Nanobody replacements against a histidine-containing phosphotransfer protein

A histidine on the face of a helix is the most distinctive residue of this site. The target, a histidine-containing phosphotransfer protein, belongs to a family that uses histidine to relay phosphoryl groups between signalling partners.

Target sequence: MPAQYSDARSEEGSTGMPEFGDSIDLATFEQILEMDDDEDEREFSKSIVYDFFSQAETTFEKMDSNLESKDLDQLSALGHFLKGSSATLGLTKLKDSCEKIQHYGAHKDETGANVISDDNVCLKACGKLIKQAKEEFREAEKALRKFYHDE

Starting nanobody: QVQLVESGGGLVQAGGSLRLSCAVSGRFARFANVGWFRQAPGKEREFVAGIELFDGTTYVADSAKGRFTISRDNAKNSVYLQMDSLKPEDTALYYCAATFILTEYGINDPSGYDYWGQGTQVTVSS

Computed backbone of the complex, before any changes:
């Protein structure tokens, strides 16, 4: 159906507003939006997303601390943790960067296929990826706060 | 509104099997973790098994290892607890629990779950 006749103007079609680009998989995020009782308020999805913002900020602080203490096992666990939450919301870029942190923390290359035994190589990669993940998080956070009208 | 609906409980003789089901009622939901817990009368609620739905990693309590298996069916949006070699001490009310966002609580901690079903009774006769 052409968009002009469909409910493209739909007040329920908030999924057509955001410029998520490729940082947020809309099909995945819409599954969370479908759980809202009221599209105008979206209390449920907003609470899930804003809880994730707090969780991510705390996790990045822990990553910084464990990078300084050179604790690759903890970096891998934190990467795994944030990857799972990011995947649930459709934050594809952040999920992918966290997966790479998980792999480097486990002495693997970014694909998880090849062993890297040198801790310093893994730590340097994690440091770069943590920086990248923070940027990807801020990009997604900005888009989501704009979506919920809470800039 | 999200509801978790357990089914598959009942009365069974020791050594028997049951399969519990946890289904999402209402609008579609994408959970991060699903856990099974149980509570016998006068006892504290205890962890039985859990699954991380992102990658399918499963966890089973020591008391149930080798006897219980947790699995999922994405097409039916359901999680199952296969209970084999049932014992009278498995008698309890079995709860399905879920959360959307991972927390610092482990998969075996009830505090890590935001949504709980009403429970399904499992009774194992000797």
């Amino acid at each position: 159906m052409p968009a002009q006749y469909s409910d493209a103007r739909s007040e329920e079609g908030s999924t057509g507003m955001p410029e998520f680009g490729d940082s947020i998989d809309l099909a995945t995020f819409e599954q969370i939006l479908e759980m809202d009782d009221d599209e105008d308020e979206r209390e449920f999805s907003k609470s899930i997303v804003y809880d994730f913002f707090s969780q991510a900020e705390t996790t990045f602080e822990k990553m910084d601390s464990n990078l300084e203490s050179k604790d690759l096992d903890q970096l891998s666990a934190l990467g795994h943790f944030l990857k799972g939450s990011s995947a649930t919301l459709g934050l594809t870029k952040l999920k992918d960067s966290c997966e790479k942190i998980q792999h480097y923390g486990a002495h693997k290359d970014e694909t998880g296929a090849n062993v890297i035994s040198d801790d310093n190589v893994c730590l340097k990669a994690c440091g770069k990826l943590i920086k990248q993940a923070k940027e990807e998080f801020r990009e997604a956070e900005k888009a989501l706060r704009k979506f919920y009208h809470d800039e | 509104q999200v509801q978790l609906v357990e089914s598959g409980g009942g009365l069974v003789q020791a050594g028997g099997s049951l399969r519990l089901s946890c289904a999402v009622s209402g609008r579609f939901a994408r959970f991060a973790n699903v856990g099974w817990f149980r509570q016998a009368p006068g006892k504290e609620r205890e962890f039985v098994a859990g699954i991380e739905l992102f990658d399918g990693t499963t966890y089973v309590a020591d008391s149930a290892k080798g006897r219980f298996t947790i699995s999922r069916d994405n097409a039916k949006n359901s999680v199952y607890l296969q209970m084999d070699s049932l014992k009278p001490e498995d008698t309890a009310l079995y709860y399905c629990a879920a959360t959307f966002i991972l927390t610092e609580y482990g998969i075996n901690d009830p505090s890590g779950y935001d949504y709980w079903g009403q429970g399904t009774q499992v009774t194992v006769s000797s």

All structures and binding changes here came from computation, and none was seen in an experiment. Numbering runs sequentially along each chain and follows no antibody scheme.

1. T103N, in CDR3, left predicted affinity about where it started. The starting nanobody could not be placed reliably on the target, so the threonine had no contacts to compare. The asparagine only grazed target Phe81 and was not kept.

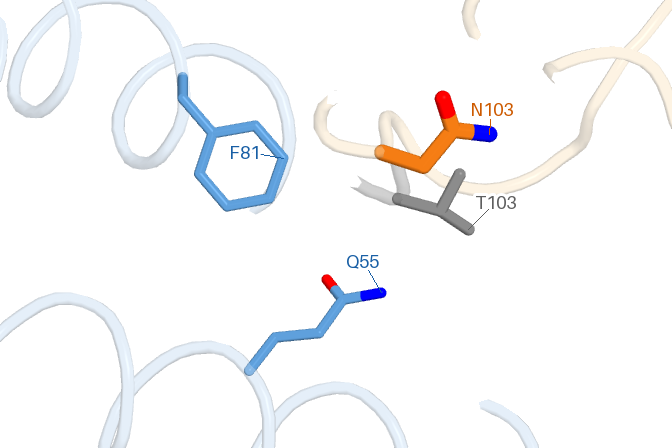
T103N near target Gln55 and Phe81, with the old side chain gray, the new one orange and target residues blue. Only one of the repeated predictions is pictured each time, with dashes for its possible hydrogen bonds; the text follows the consensus of the predictions, so the two can differ.

2. A32L, in CDR1, made no real difference by the score. The binding position remained uncertain with the larger hydrophobic side chain, and the starting sequence stayed in place.

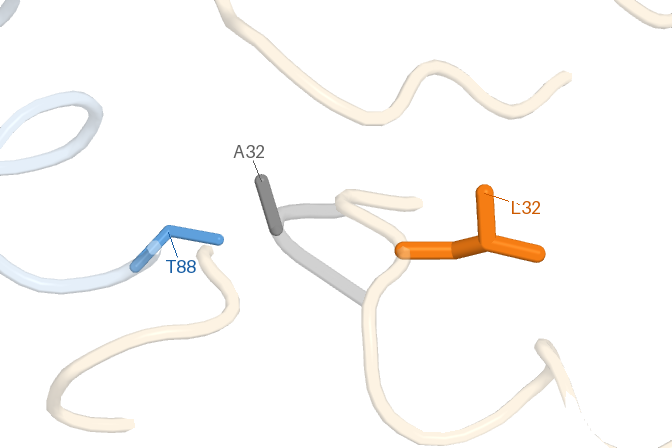
A32L with target Thr88.

3. R27M, also in CDR1, was predicted to leave binding essentially unchanged. Methionine removed a positive charge and lay against target Gln31 and Met35, but that brought no evident advantage, so the binder retained Arg27.

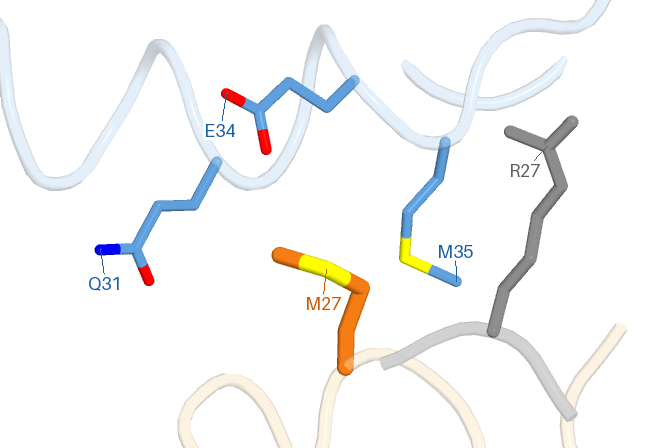
R27M beside target Gln31, Glu34 and Met35, with the old binder laid onto the new pose.

4. I101L, in CDR3, was predicted to boost binding greatly. Where there had been no dependable pose, the leucine now settled among target Ile48, Asp51, Phe52 and Ser85. Leucine and isoleucine are equal in size but branch at different carbons, so shape probably decided the fit in this partly hydrophobic pocket. This became the best design so far.

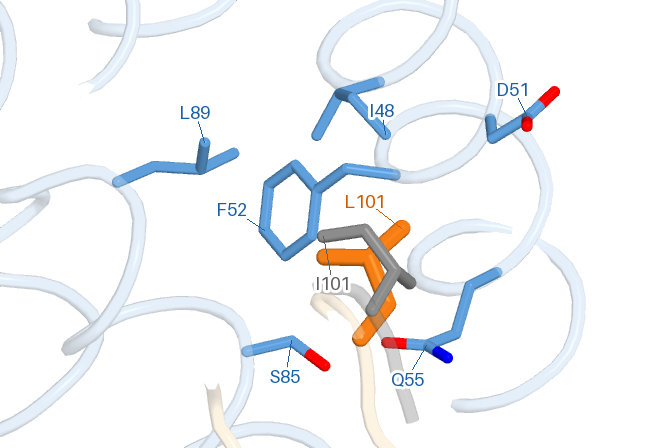
I101L among target Ile48, Asp51, Phe52 and Ser85.

5. With T57R, in CDR2, predicted affinity increased. The threonine had made no lasting contact, while the longer arginine just reached target His80 and Gln102. Binder Phe54 also gained packing against target His80, so the benefit may have been partly indirect. T57R was carried forward alongside I101L.

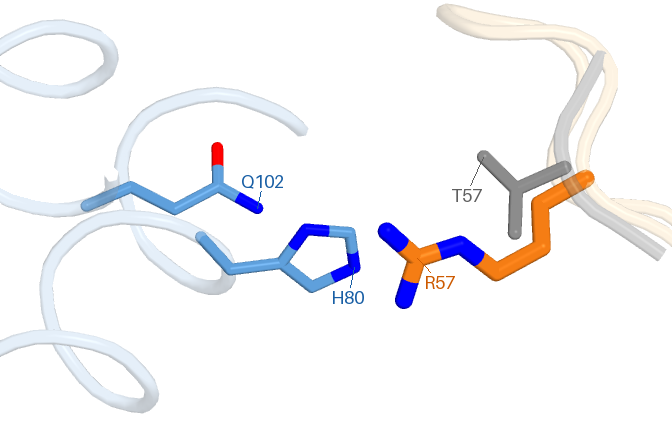
T57R near target His80 and Gln102.

6. F28L in CDR1 and L101A in CDR3 gave a design that was far inferior by the score. Binder Phe28 had skimmed target Gln31, Glu34 and Met35, and binder Leu101 had filled its pocket, but now the complex could not be modelled with confidence. Alanine's methyl group was plausibly too small for that pocket, though the two replacements were not separated.

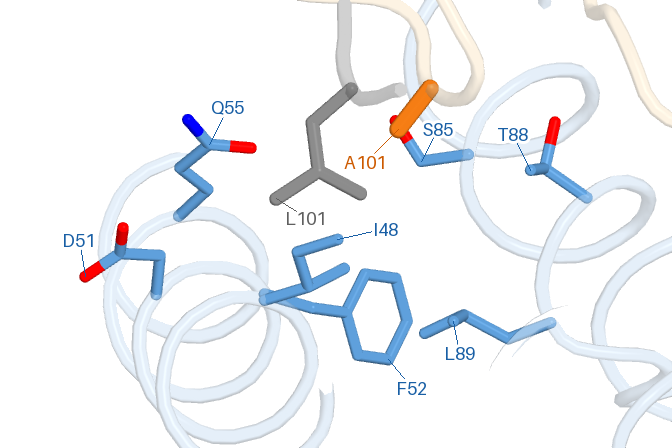
L101A among target Ile48, Asp51, Phe52 and Ser85.

7. L101I, which restored the original CDR3 residue, was predicted to diminish binding sharply. Isoleucine still met target Ile48, Phe52 and Ser85, but exchanged Asp51 for Leu89. Being hydrophobic and in the pocket was evidently not enough, and branching next to the backbone may have made the fit awkward. The binder kept Leu101.

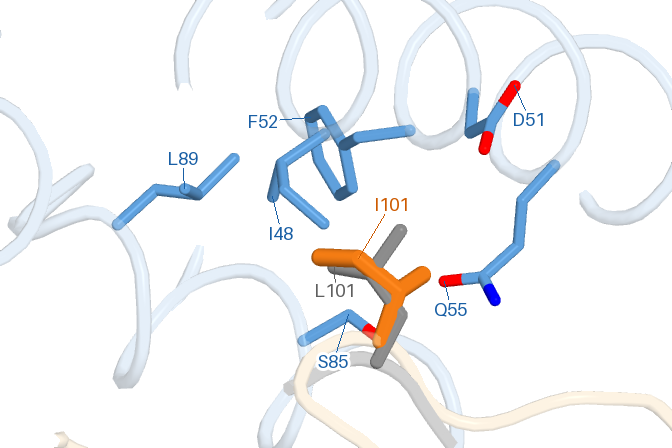
L101I with target Ile48, Asp51, Phe52, Ser85 and Leu89.

8. L101F and E104S, both in CDR3, were predicted to impair binding severely. The new ring lost target Asp51 and reached Thr88 and Leu89, while the serine gave up the glutamate's faint contact with target Phe81. Binder Phe54 also traded target His80 for Ala87. An oversized ring may have shifted the nanobody, but E104S could have contributed, and both were dropped.

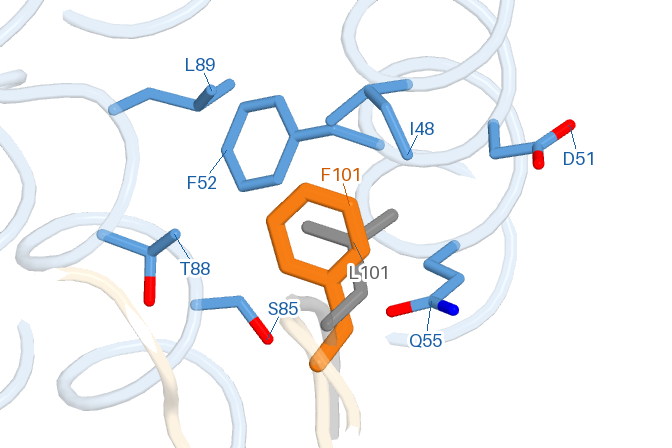
L101F with target Ile48, Phe52, Ser85, Thr88 and Leu89.

9. Predicted affinity decreased with F54Y in CDR2 and T103N in CDR3. Binder Phe54 had rested against target His80, Lys83 and Gly84, whereas the tyrosine lay against Lys83, Ala87 and Lys95. Binder Asn103 brushed target Gln55 and Phe81 as the threonine had, and binder Leu101 picked up target Gln55. The added hydroxyl may have displaced the ring, although F54Y was never tried alone. Neither replacement was kept.

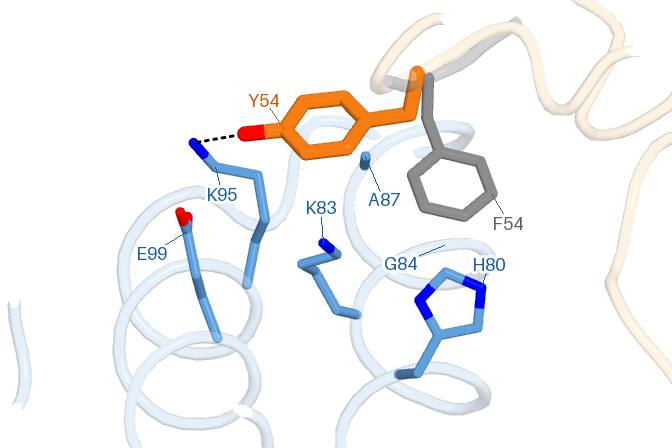
F54Y beside target His80, Lys83, Gly84, Ala87 and Lys95.

10. N33Q in CDR1 and L102S in CDR3 were together predicted to improve binding. Binder position 33 had no stable contact before or after. Binder Leu102 had leaned on target Phe81 and Gly84, with its backbone hydrogen-bonded to target Gln55 and Ser85. Serine preserved those bonds and the Phe81 contact, and added hydrogen bonds to the target backbone at Phe81 and Ser85 and to the Ser85 side chain. Binder Arg27 also gained packing against target Glu34. A small hydroxyl-bearing residue tucked against the helix is the likelier explanation, though an indirect effect of N33Q remains possible. Both joined the best design so far.

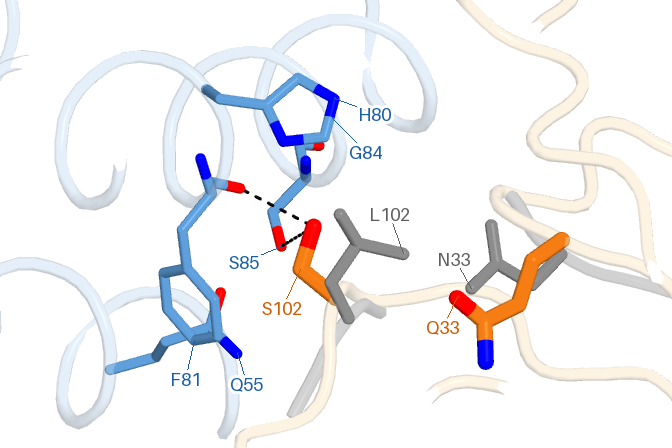
L102S and N33Q with target Gln55, His80, Phe81, Gly84 and Ser85.

11. With S102E, in CDR3, predicted affinity decreased steeply. Glutamate kept the backbone bonds to target Gln55 and Ser85 but lost the serine's additional hydrogen bonds, instead pressing against target Phe81, Gly84 and Ser85. Among other shifts, binder Glu52 lost its bond to target His80. Since leucine had been tolerated here, the cost of partly burying a charge probably mattered beyond size alone. Serine stayed.

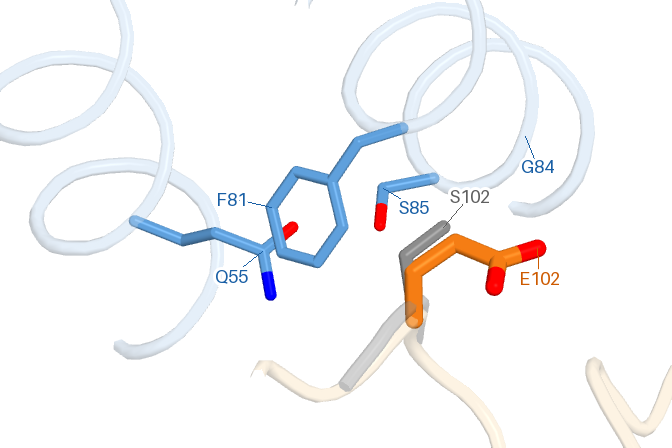
S102E against target Gln55, Phe81, Gly84 and Ser85.

12. The design combining F54M in CDR2 with L101Y in CDR3 was far inferior by the score. Both original side chains had been seated against the target, but no trustworthy pose emerged for the new pair. A bulky, polar-tipped tyrosine may have suited the leucine's pocket poorly, though the methionine's share is unknown. The pair was discarded.

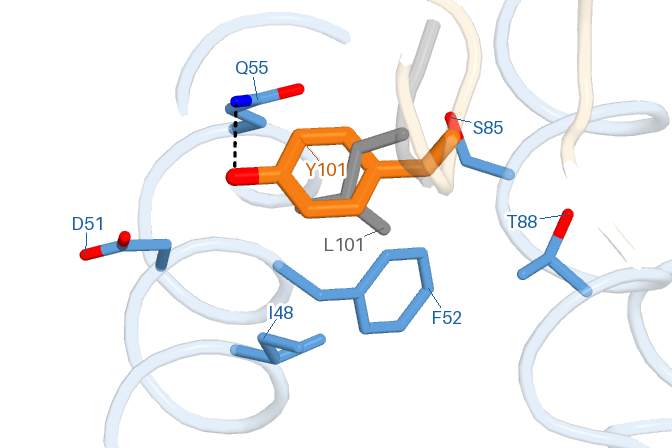
L101Y among target Ile48, Asp51, Phe52 and Ser85.

13. E52D and L53G, neighbours in CDR2, were predicted to diminish binding. Aspartate, one carbon shorter than glutamate, no longer hydrogen-bonded to target His80. Binder position 53 had no persistent contact either way, but binder Phe54 lost target His80 and Lys83, and binder Phe100 lost target Ile32. Shorter reach, a loop loosened by glycine, or both could account for this, and neither replacement was carried forward.

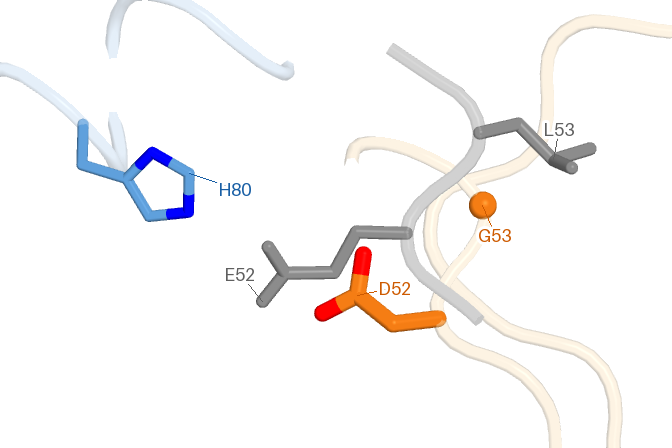
E52D and L53G near target His80.

14. R27H, in CDR1, was neither superior nor inferior by the score. Histidine still lay against target Glu34 and Met35 but lacked the arginine's hydrogen bond to the Glu34 backbone. Binder Val2 and Phe100 lost some packing, while binder Arg30 gained a hydrogen bond to target Gln31 and contact with Ile32. These changes may have cancelled out, and the arginine remained.

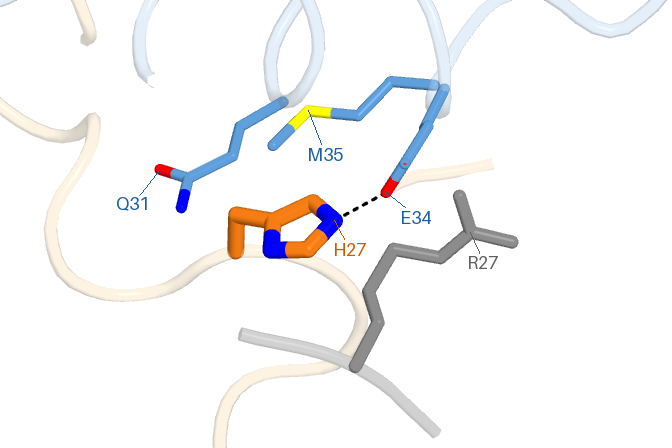
R27H beside target Gln31, Glu34 and Met35, with the old binder laid onto the new pose.

15. F54L in CDR2, paired with Y115K in CDR3, was predicted to impair binding. Leucine held on to target Lys83 but exchanged His80 and Gly84 for Ala87, and the lysine lost the tyrosine's light touch on target Phe44. Binder Arg27 and Phe100 also lost packing, although binder Arg30 gained a bond to the backbone of target Thr88. The cost could not be assigned to either replacement, and both were dropped.

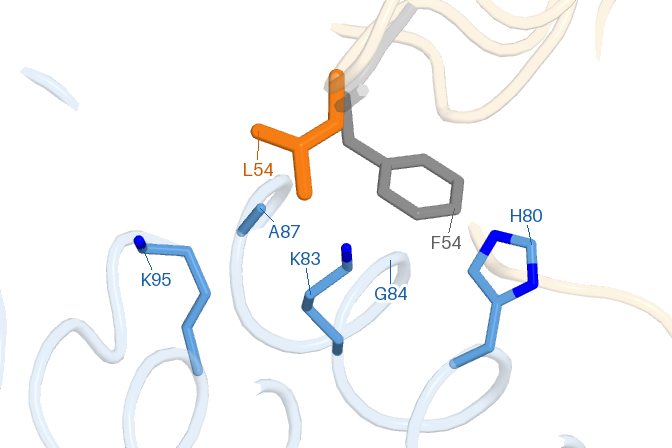
F54L with target His80, Lys83, Gly84 and Ala87.

16. With F54N in CDR2 and E104L in CDR3, predicted affinity decreased. Asparagine contacted only target Ala87, leaving the patch the ring had covered. Binder Leu104 still met target Phe81 but could not form the salt bridge that Glu104 had made with target Lys62. Losing that charge pair is a plausible cause, though it was not isolated. The best design so far stood.

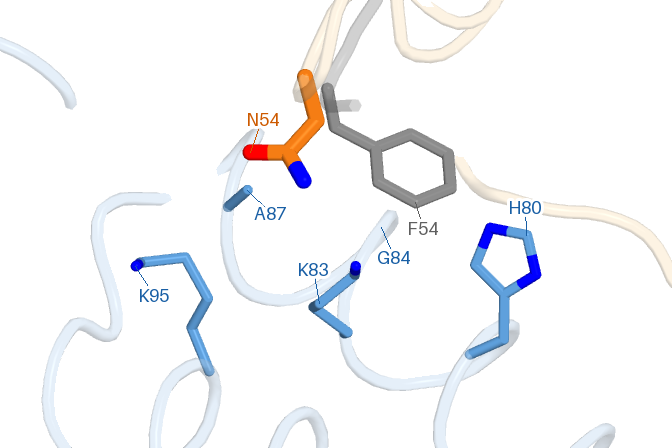
F54N near target His80, Lys83, Gly84 and Ala87.

17. F28A in CDR1 and S102E in CDR3 were predicted to diminish binding greatly. Binder Phe28 had rested on target Gln31, whereas alanine only grazed target Met35. The glutamate again lacked the serine's extra hydrogen bonds, and new packing of binder Tyr115 against target Phe44 and Ile48 did not compensate. S102E alone had caused a large drop, so this rejected design said little about F28A.

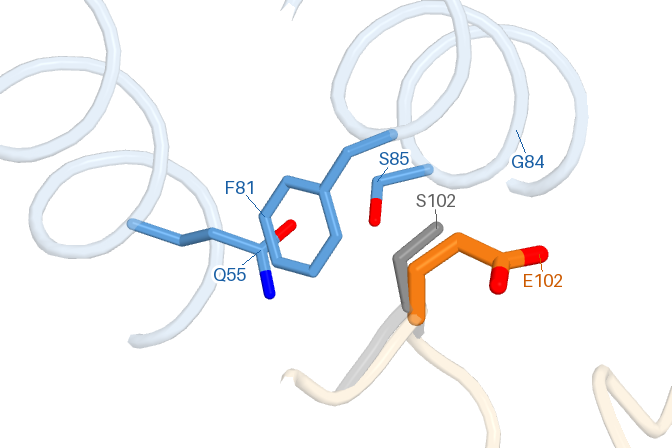
S102E with target Gln55, Phe81, Gly84 and Ser85.

18. F54P, in CDR2, left predicted affinity roughly unchanged. Proline gave up target His80, Lys83 and Gly84 for Ala87, and binder Phe28 lost target Gln31. The contacts do not explain this tolerance, although proline's rigidity might have helped the loop. The result cautions against blaming the earlier paired losses simply on the missing phenylalanine contacts. The binder kept Phe54.

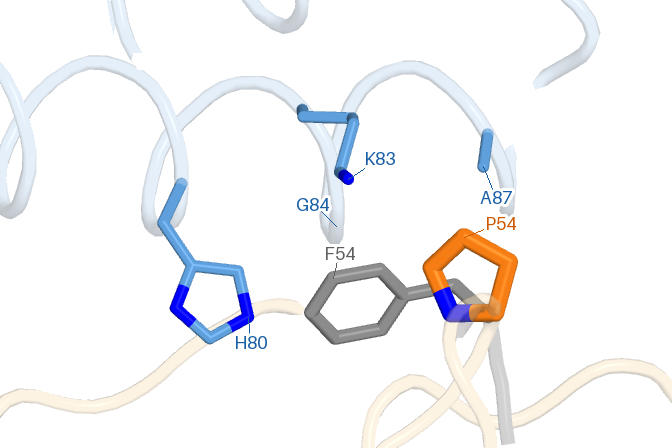
F54P beside target His80, Lys83, Gly84 and Ala87.

The best design overall was design 10, which carried N33Q, T57R, I101L and L102S. It was far superior to the start by the score, and its interface was modelled with confidence.

Final nanobody: QVQLVESGGGLVQAGGSLRLSCAVSGRFARFAQVGWFRQAPGKEREFVAGIELFDGRTYVADSAKGRFTISRDNAKNSVYLQMDSLKPEDTALYYCAATFLSTEYGINDPSGYDYWGQGTQVTVSS

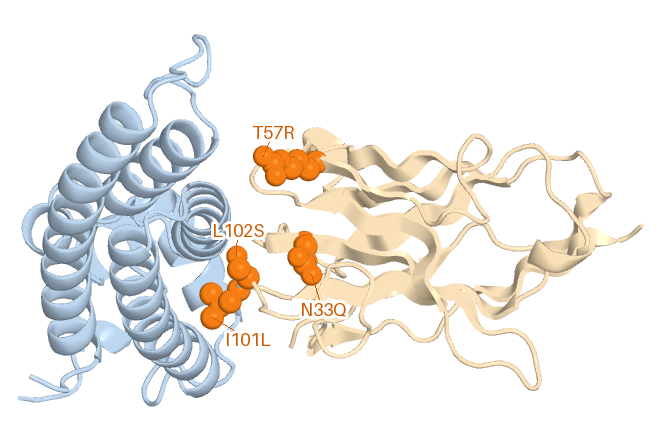
The whole final complex, with the target pale blue, the binder pale orange and the side chains that differ from the start as orange spheres.

The predictions favored an interface centred on CDR3. Binder position 101 called for leucine in the pocket formed by target Ile48, Asp51, Phe52 and Ser85. At binder position 102 they favored serine, small enough to hydrogen-bond to the target helix at Phe81 and Ser85. On either side, binder Phe100, which was never replaced, covered a largely hydrophobic patch of target Ile32, Met35, Phe44, Ile48 and Thr88, and binder Glu104 supplied a negative charge for target Lys62.

Around that core, the favored design engaged target His80 through hydrogen bonds from binder Glu52 and Asp55 and packing from Phe54, where proline was also tolerated. Arginine was preferred to threonine at binder position 57 despite little direct contact. Binder Val2, Arg27, Phe28 and Arg30 lined the target stretch from Thr28 to Met35, with Arg30 also bonding to target Ala87 and Thr88, and binder position 27 accepted other side chains.

The predictions argued most clearly against isoleucine at binder position 101 and glutamate at 102. On the weaker evidence of paired replacements, they also disfavored alanine or an aromatic ring at 101, shortening the binder's Glu52, and removing the charge from its Glu104.